A methionine on a strand of the target, a GNAT family N-acetyltransferase from Bacilli, lies in the middle of the site, among nonpolar side chains of an 82-residue minibinder. All structures here are computed rather than measured, so every effect on binding is a prediction.

Target sequence: MIKKNNNYGSYKISIDLDQKFIGLAHLTLNEKQPNEAEIGYMILPKYWGRGYGTGVANQLIEIASRLGLEKIQAIIDPENVASRKILSNQGFISEIVCEIDGLPGEILSKKL

Starting binder sequence: MSFIERLKEVADKYNIEVYVEKEDGEDYVILFRYKPSGKIIGRLRAKNLSEEEEEEIIEFLKVLAEEIEEKNAEEAKEYPFI

At the start, the binder's third strand lies across the target's H26, T28, E38 and that methionine, M42. Its second helix covers the target's F21, L44 and P45, and its C-terminal tail runs along target residues Y41 to I43.

The R43I variant is expected to be a weaker binder than the starting design. In the binder's third strand, R43 forms a salt bridge with the target's E38 and rests against I75. Isoleucine is short and uncharged, so the missing ion pair is a likely cause, although this variant yields no reliable pose to inspect.

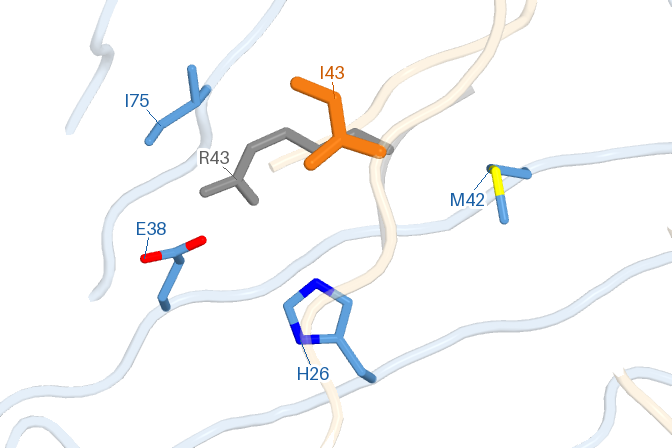
R43I near the target's H26, E38, M42 and I75, with the old side chain in gray, the new one in orange and target residues in blue. The close-ups each come from a single predicted structure, whose polar contacts are dashed; the text follows the consensus of the predictions, so the two can differ.

R45H, on the same strand, is expected to give a stronger binder, and it is carried forward. Histidine keeps arginine's contacts with the target's H26, T28 and E38. The salt bridge to E38 becomes a hydrogen bond, and the binder's backbone gains one to T28. A compact polar ring may seat the strand better here.

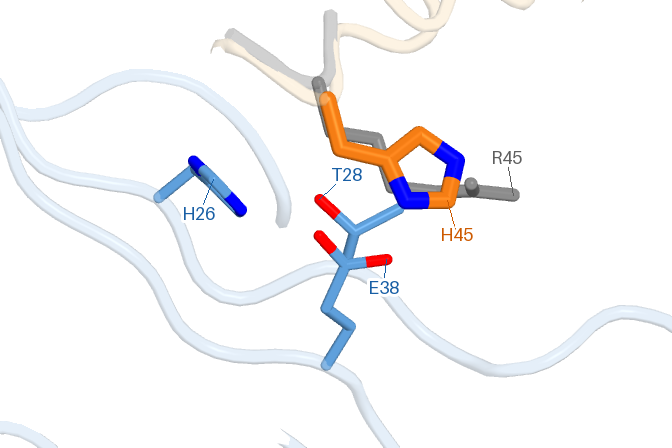
R45H with the target's H26, T28 and E38.

With L44Y, the design is expected to be a stronger binder again, and the swap stays. Leucine touches the target's H26 and M42. Tyrosine extends to L24 and A25 as well, and hydrogen-bonds to S10 and the A25 backbone. The gain probably comes from a ring that covers more surface and a hydroxyl that finds polar partners.

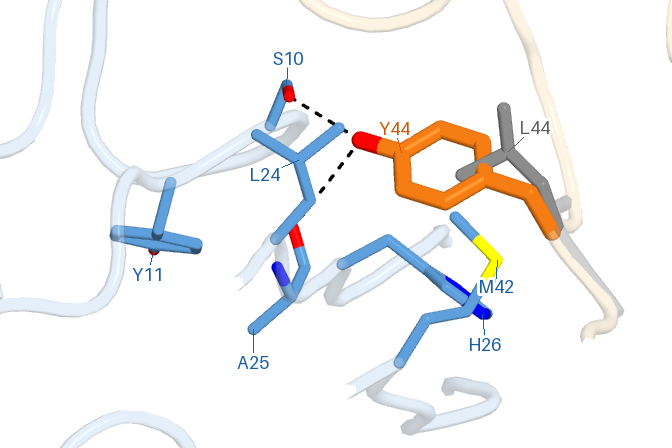
L44Y with the target's S10, L24, A25, H26 and M42.

Together, E21V and F81Y make what is expected to be a stronger binder, and both are retained. Valine in the first strand still touches the target's D101 but no longer sets a negative charge beside it. In the tail, tyrosine settles against the target's M42, which phenylalanine only grazes. Relieved repulsion and closer packing are both plausible contributors.

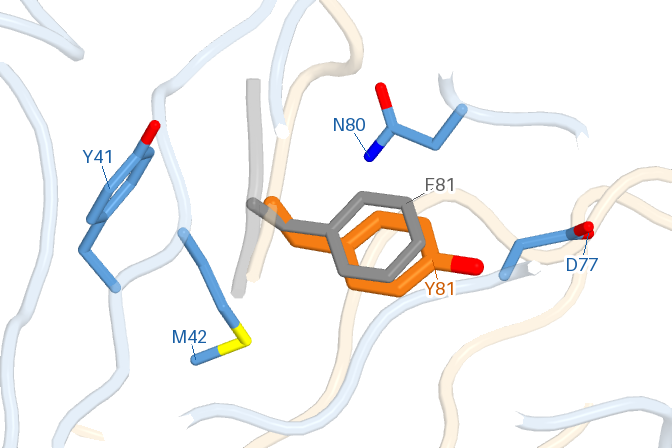
F81Y with the target's Y41, M42, D77 and N80.

The K47E variant is expected to be a weaker binder and is dropped. In the loop after the third strand, lysine forms a salt bridge with the target's E31, hydrogen-bonds to the L29 backbone and touches T28. Glutamate keeps only the T28 contact, which suggests that this acidic spot prefers a positive hydrogen-bond donor.

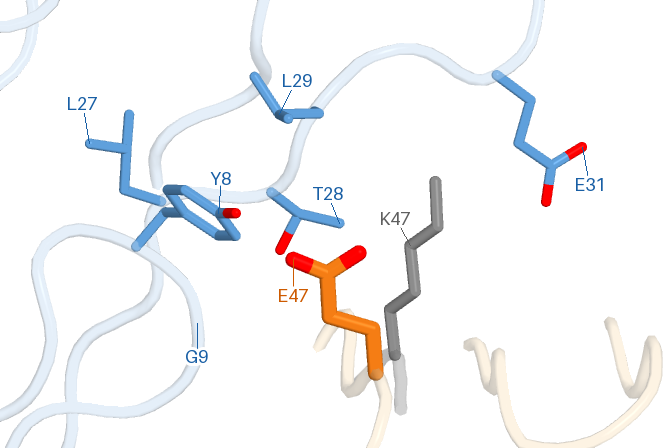
K47E with the target's T28, L29 and E31.

Combining I41K with Y81F is expected to produce a weaker binder, so neither is kept. In the third strand, position 41 trades nonpolar contact with the target's W48 for a salt bridge with D77. The binder's F81 stays against the target's M42 and makes backbone hydrogen bonds to N80 and S83. These new polar links evidently do not compensate, but the cost cannot be assigned to either swap.

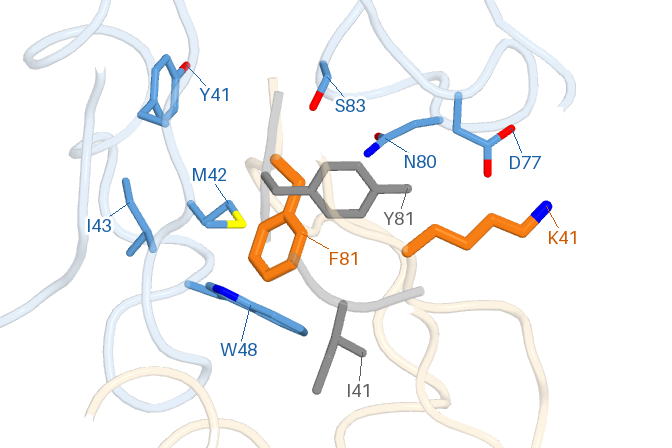
Y81F and I41K with the target's M42, W48, D77, N80 and S83.

The pair E53V and P80A is expected to yield a stronger binder and joins the best design so far. In the second helix, valine keeps glutamate's contact with the target's S10 and adds N5. In the tail, alanine preserves proline's backbone hydrogen bond with the target's I43 and its contact with W48. Such small changes do not clearly explain the gain.

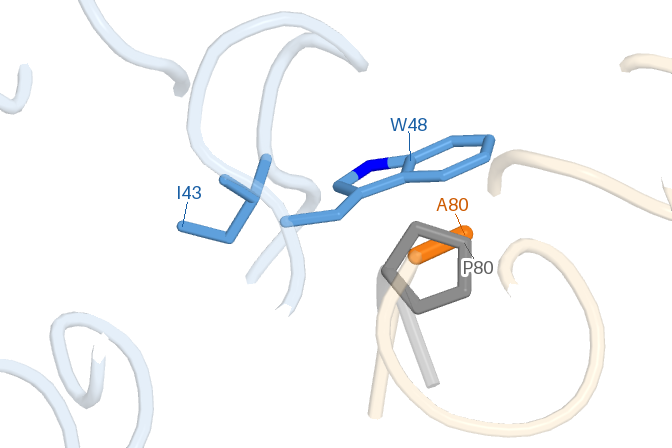
P80A with the target's I43 and W48.

F60L is expected to make a much weaker binder and is set aside. From the second helix, phenylalanine lies on a largely nonpolar patch formed by the target's F21, G23, L24, M42, I43 and L44. Leucine loses G23 and I43. It is hydrophobic too, but seems to lack the flat ring needed to fit over the glycine.

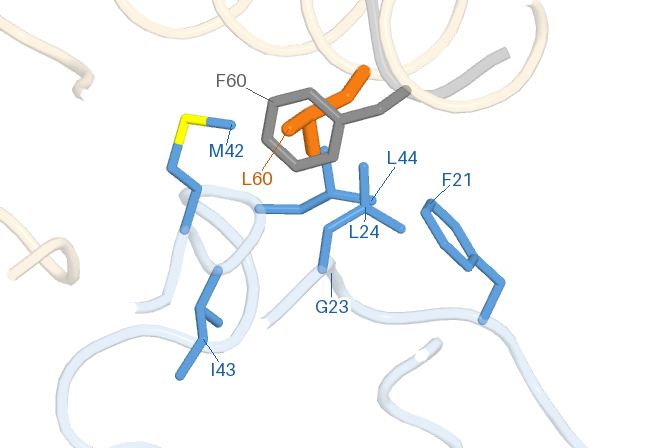
F60L with the target's F21, G23, L24, M42, I43 and L44.

A variant carrying V21E and E56K is expected to be a weaker binder, and both swaps are discarded. Position 21 still touches the target's D101, now with an acidic side chain. In the second helix, E56 hydrogen-bonds to the target's N5 and touches K12, whereas lysine leans on F21 and L24 and brings its positive charge near K12. Repulsion at either site could contribute.

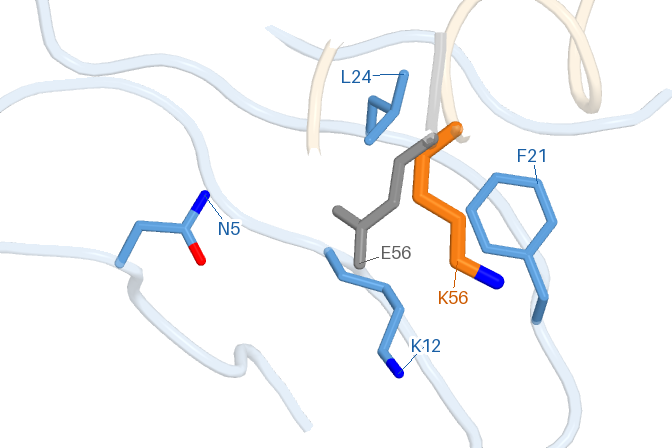
E56K with the target's N5, K12, F21 and L24.

With F60T and E67N, the design is expected to be a much weaker binder, and neither swap is adopted. No dependable pose emerges. Threonine is probably too small to cover phenylalanine's patch. Further along the helix, asparagine may fall short of the target's P45 and K46, where glutamate touches both and hydrogen-bonds to the K46 backbone.

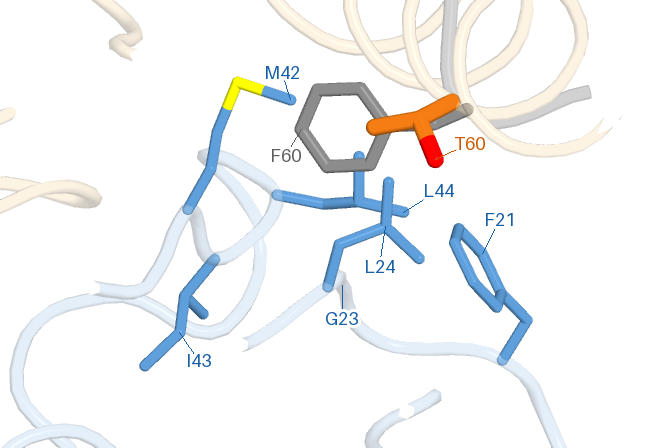
F60T with the target's F21, G23, L24, M42, I43 and L44.

E78Q and I82N, both in the tail, are expected to leave a much weaker binder and are not kept. Glutamate hydrogen-bonds to the backbone of the target's A82, while glutamine finds no lasting partner. The terminal isoleucine sits among the target's Y41, I76, S83 and L87 and pairs its backbone with Y41. Asparagine touches Y41 and hydrogen-bonds to S83, but loses the backbone pairing and the nonpolar contacts with I76 and L87. The two swaps may jointly loosen the tail.

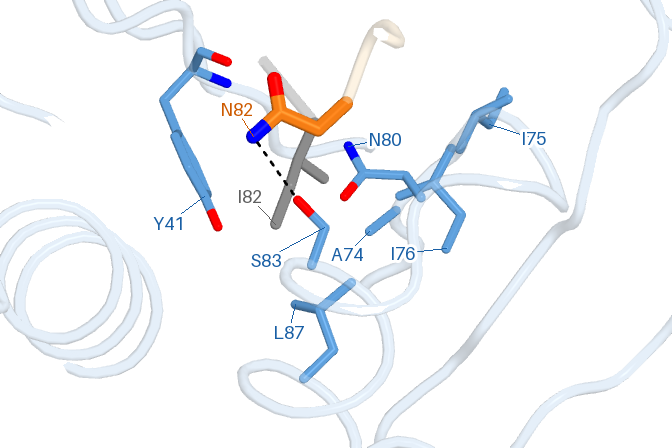
I82N with the target's Y41, I76, S83 and L87.

The F60D variant is expected to be a much weaker binder and is rejected. It cannot be placed reliably on the target. Aspartate removes the ring and would put a charge against the target's F21, M42 and L44, where shedding its water is likely to be costly.

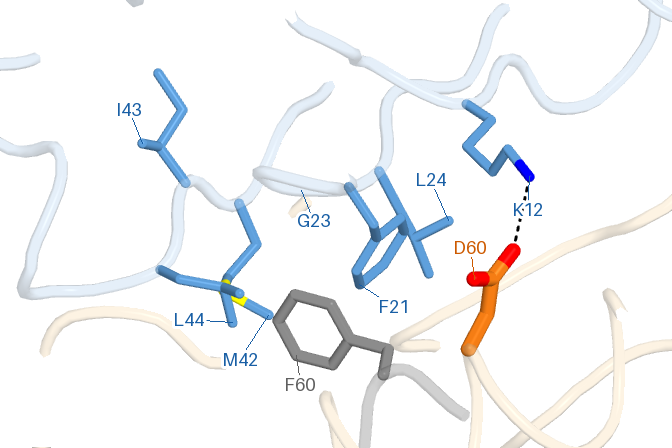
F60D with the target's F21, G23, L24, M42, I43 and L44.

Pairing F60G with L64Q is expected to give a much weaker binder, and the best design so far stands. Glycine only brushes the target's F21. One helical turn away, glutamine gives up leucine's contact with the target's P45, touching L44 and Y47 and hydrogen-bonding to K46 and Y47. The whole binder shifts, and its Y44 loses the hydrogen bonds to the target's S10 and A25, consistent with a helix deprived of its nonpolar anchors.

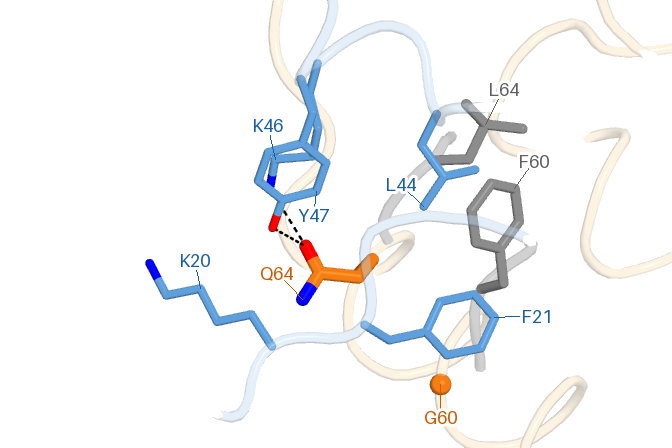
F60G and L64Q with the target's F21, L44, K46 and Y47, the old binder overlaid on the new pose.

The variant with E59I and K77R is expected to be a stronger binder, and both swaps are carried forward. In the second helix, isoleucine makes less contact with the target's F21 than glutamate does. In the tail, lysine's backbone hydrogen bond to the target's N80 gives way to arginine lying against W48. The binder's E78 now bonds to N80 instead, and its E56 gains a salt bridge with the target's K12. Arginine often sits well on tryptophan, but its share of the gain is unknown.

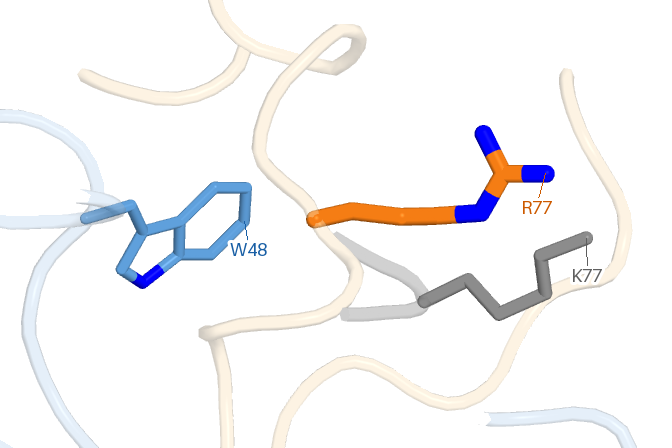
K77R with the target's W48, the old binder overlaid on the new pose.

V29I together with A76T is expected to make a much weaker binder, so both are left out. Position 29, in the second strand, only skims the target's D101 with either side chain, and position 76, in the tail, touches W48 with either. The binder's R77, E78 and I82 lose contact with the target's W48, N80 and I86, respectively. The tail may be displaced, but the swapped residues' own contacts do not explain so large a loss.

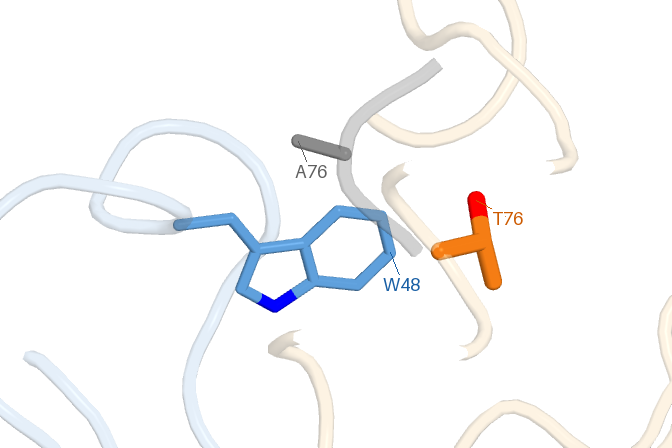
A76T with the target's W48, the old binder overlaid on the new pose.

With A46G and F60W, the result is expected to be a much weaker binder, and neither swap is kept. Position 46 hardly meets the target's T28 before or after, though glycine could loosen the third strand. Tryptophan keeps the target's F21, M42 and L44 but, like leucine, loses G23 and I43. This hints that shape matters more than bulk at position 60, although the two swaps are not separated.

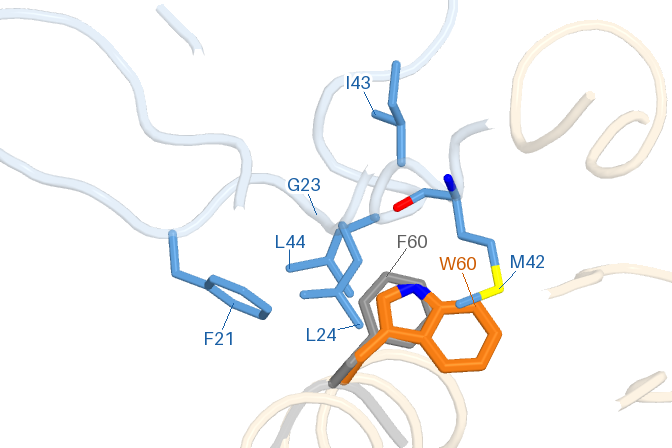
F60W with the target's F21, G23, L24, M42, I43 and L44.

The best design overall carries E21V, L44Y, R45H, E53V, E59I, K77R, P80A and F81Y. It is expected to be a much stronger binder than the starting design, and its interface is modeled with confidence.

Final binder sequence: MSFIERLKEVADKYNIEVYVVKEDGEDYVILFRYKPSGKIIGRYHAKNLSEEVEEEIIIFLKVLAEEIEEKNAEEAREYAYI

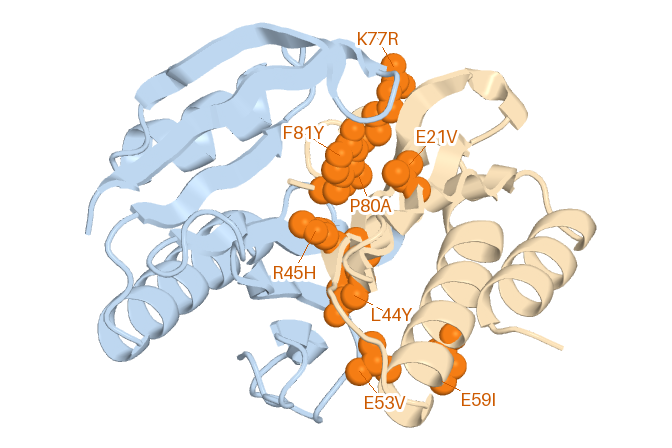
The final complex, with the target in pale blue, the binder in pale orange and side chains that differ from the start as orange spheres.

Against this target, the predictions favor phenylalanine at binder position 60, over the nonpolar patch around the target's G23 and M42. Every variant that replaces it fares much worse, including those with leucine or aspartate alone. Along the third strand and the loop after it, they favor arginine at 43 and histidine at 45 facing the target's E38, tyrosine at 44 reaching from M42 to S10, and lysine at 47 beside E31.

Combined swaps give less certain guidance. They point to an uncharged binder residue at 21 near the target's D101, an acid at 56 near K12, and leucine at 64 and glutamate at 67 by P45. In the tail, they favor alanine at 76 and arginine at 77 against the target's W48, glutamate at 78 by A82, tyrosine at 81 on M42, and isoleucine at 82 against I76 and L87. The modeled outcomes argue against placing like charges together, putting polar groups on nonpolar patches, and assuming that one hydrophobic side chain can stand in for another.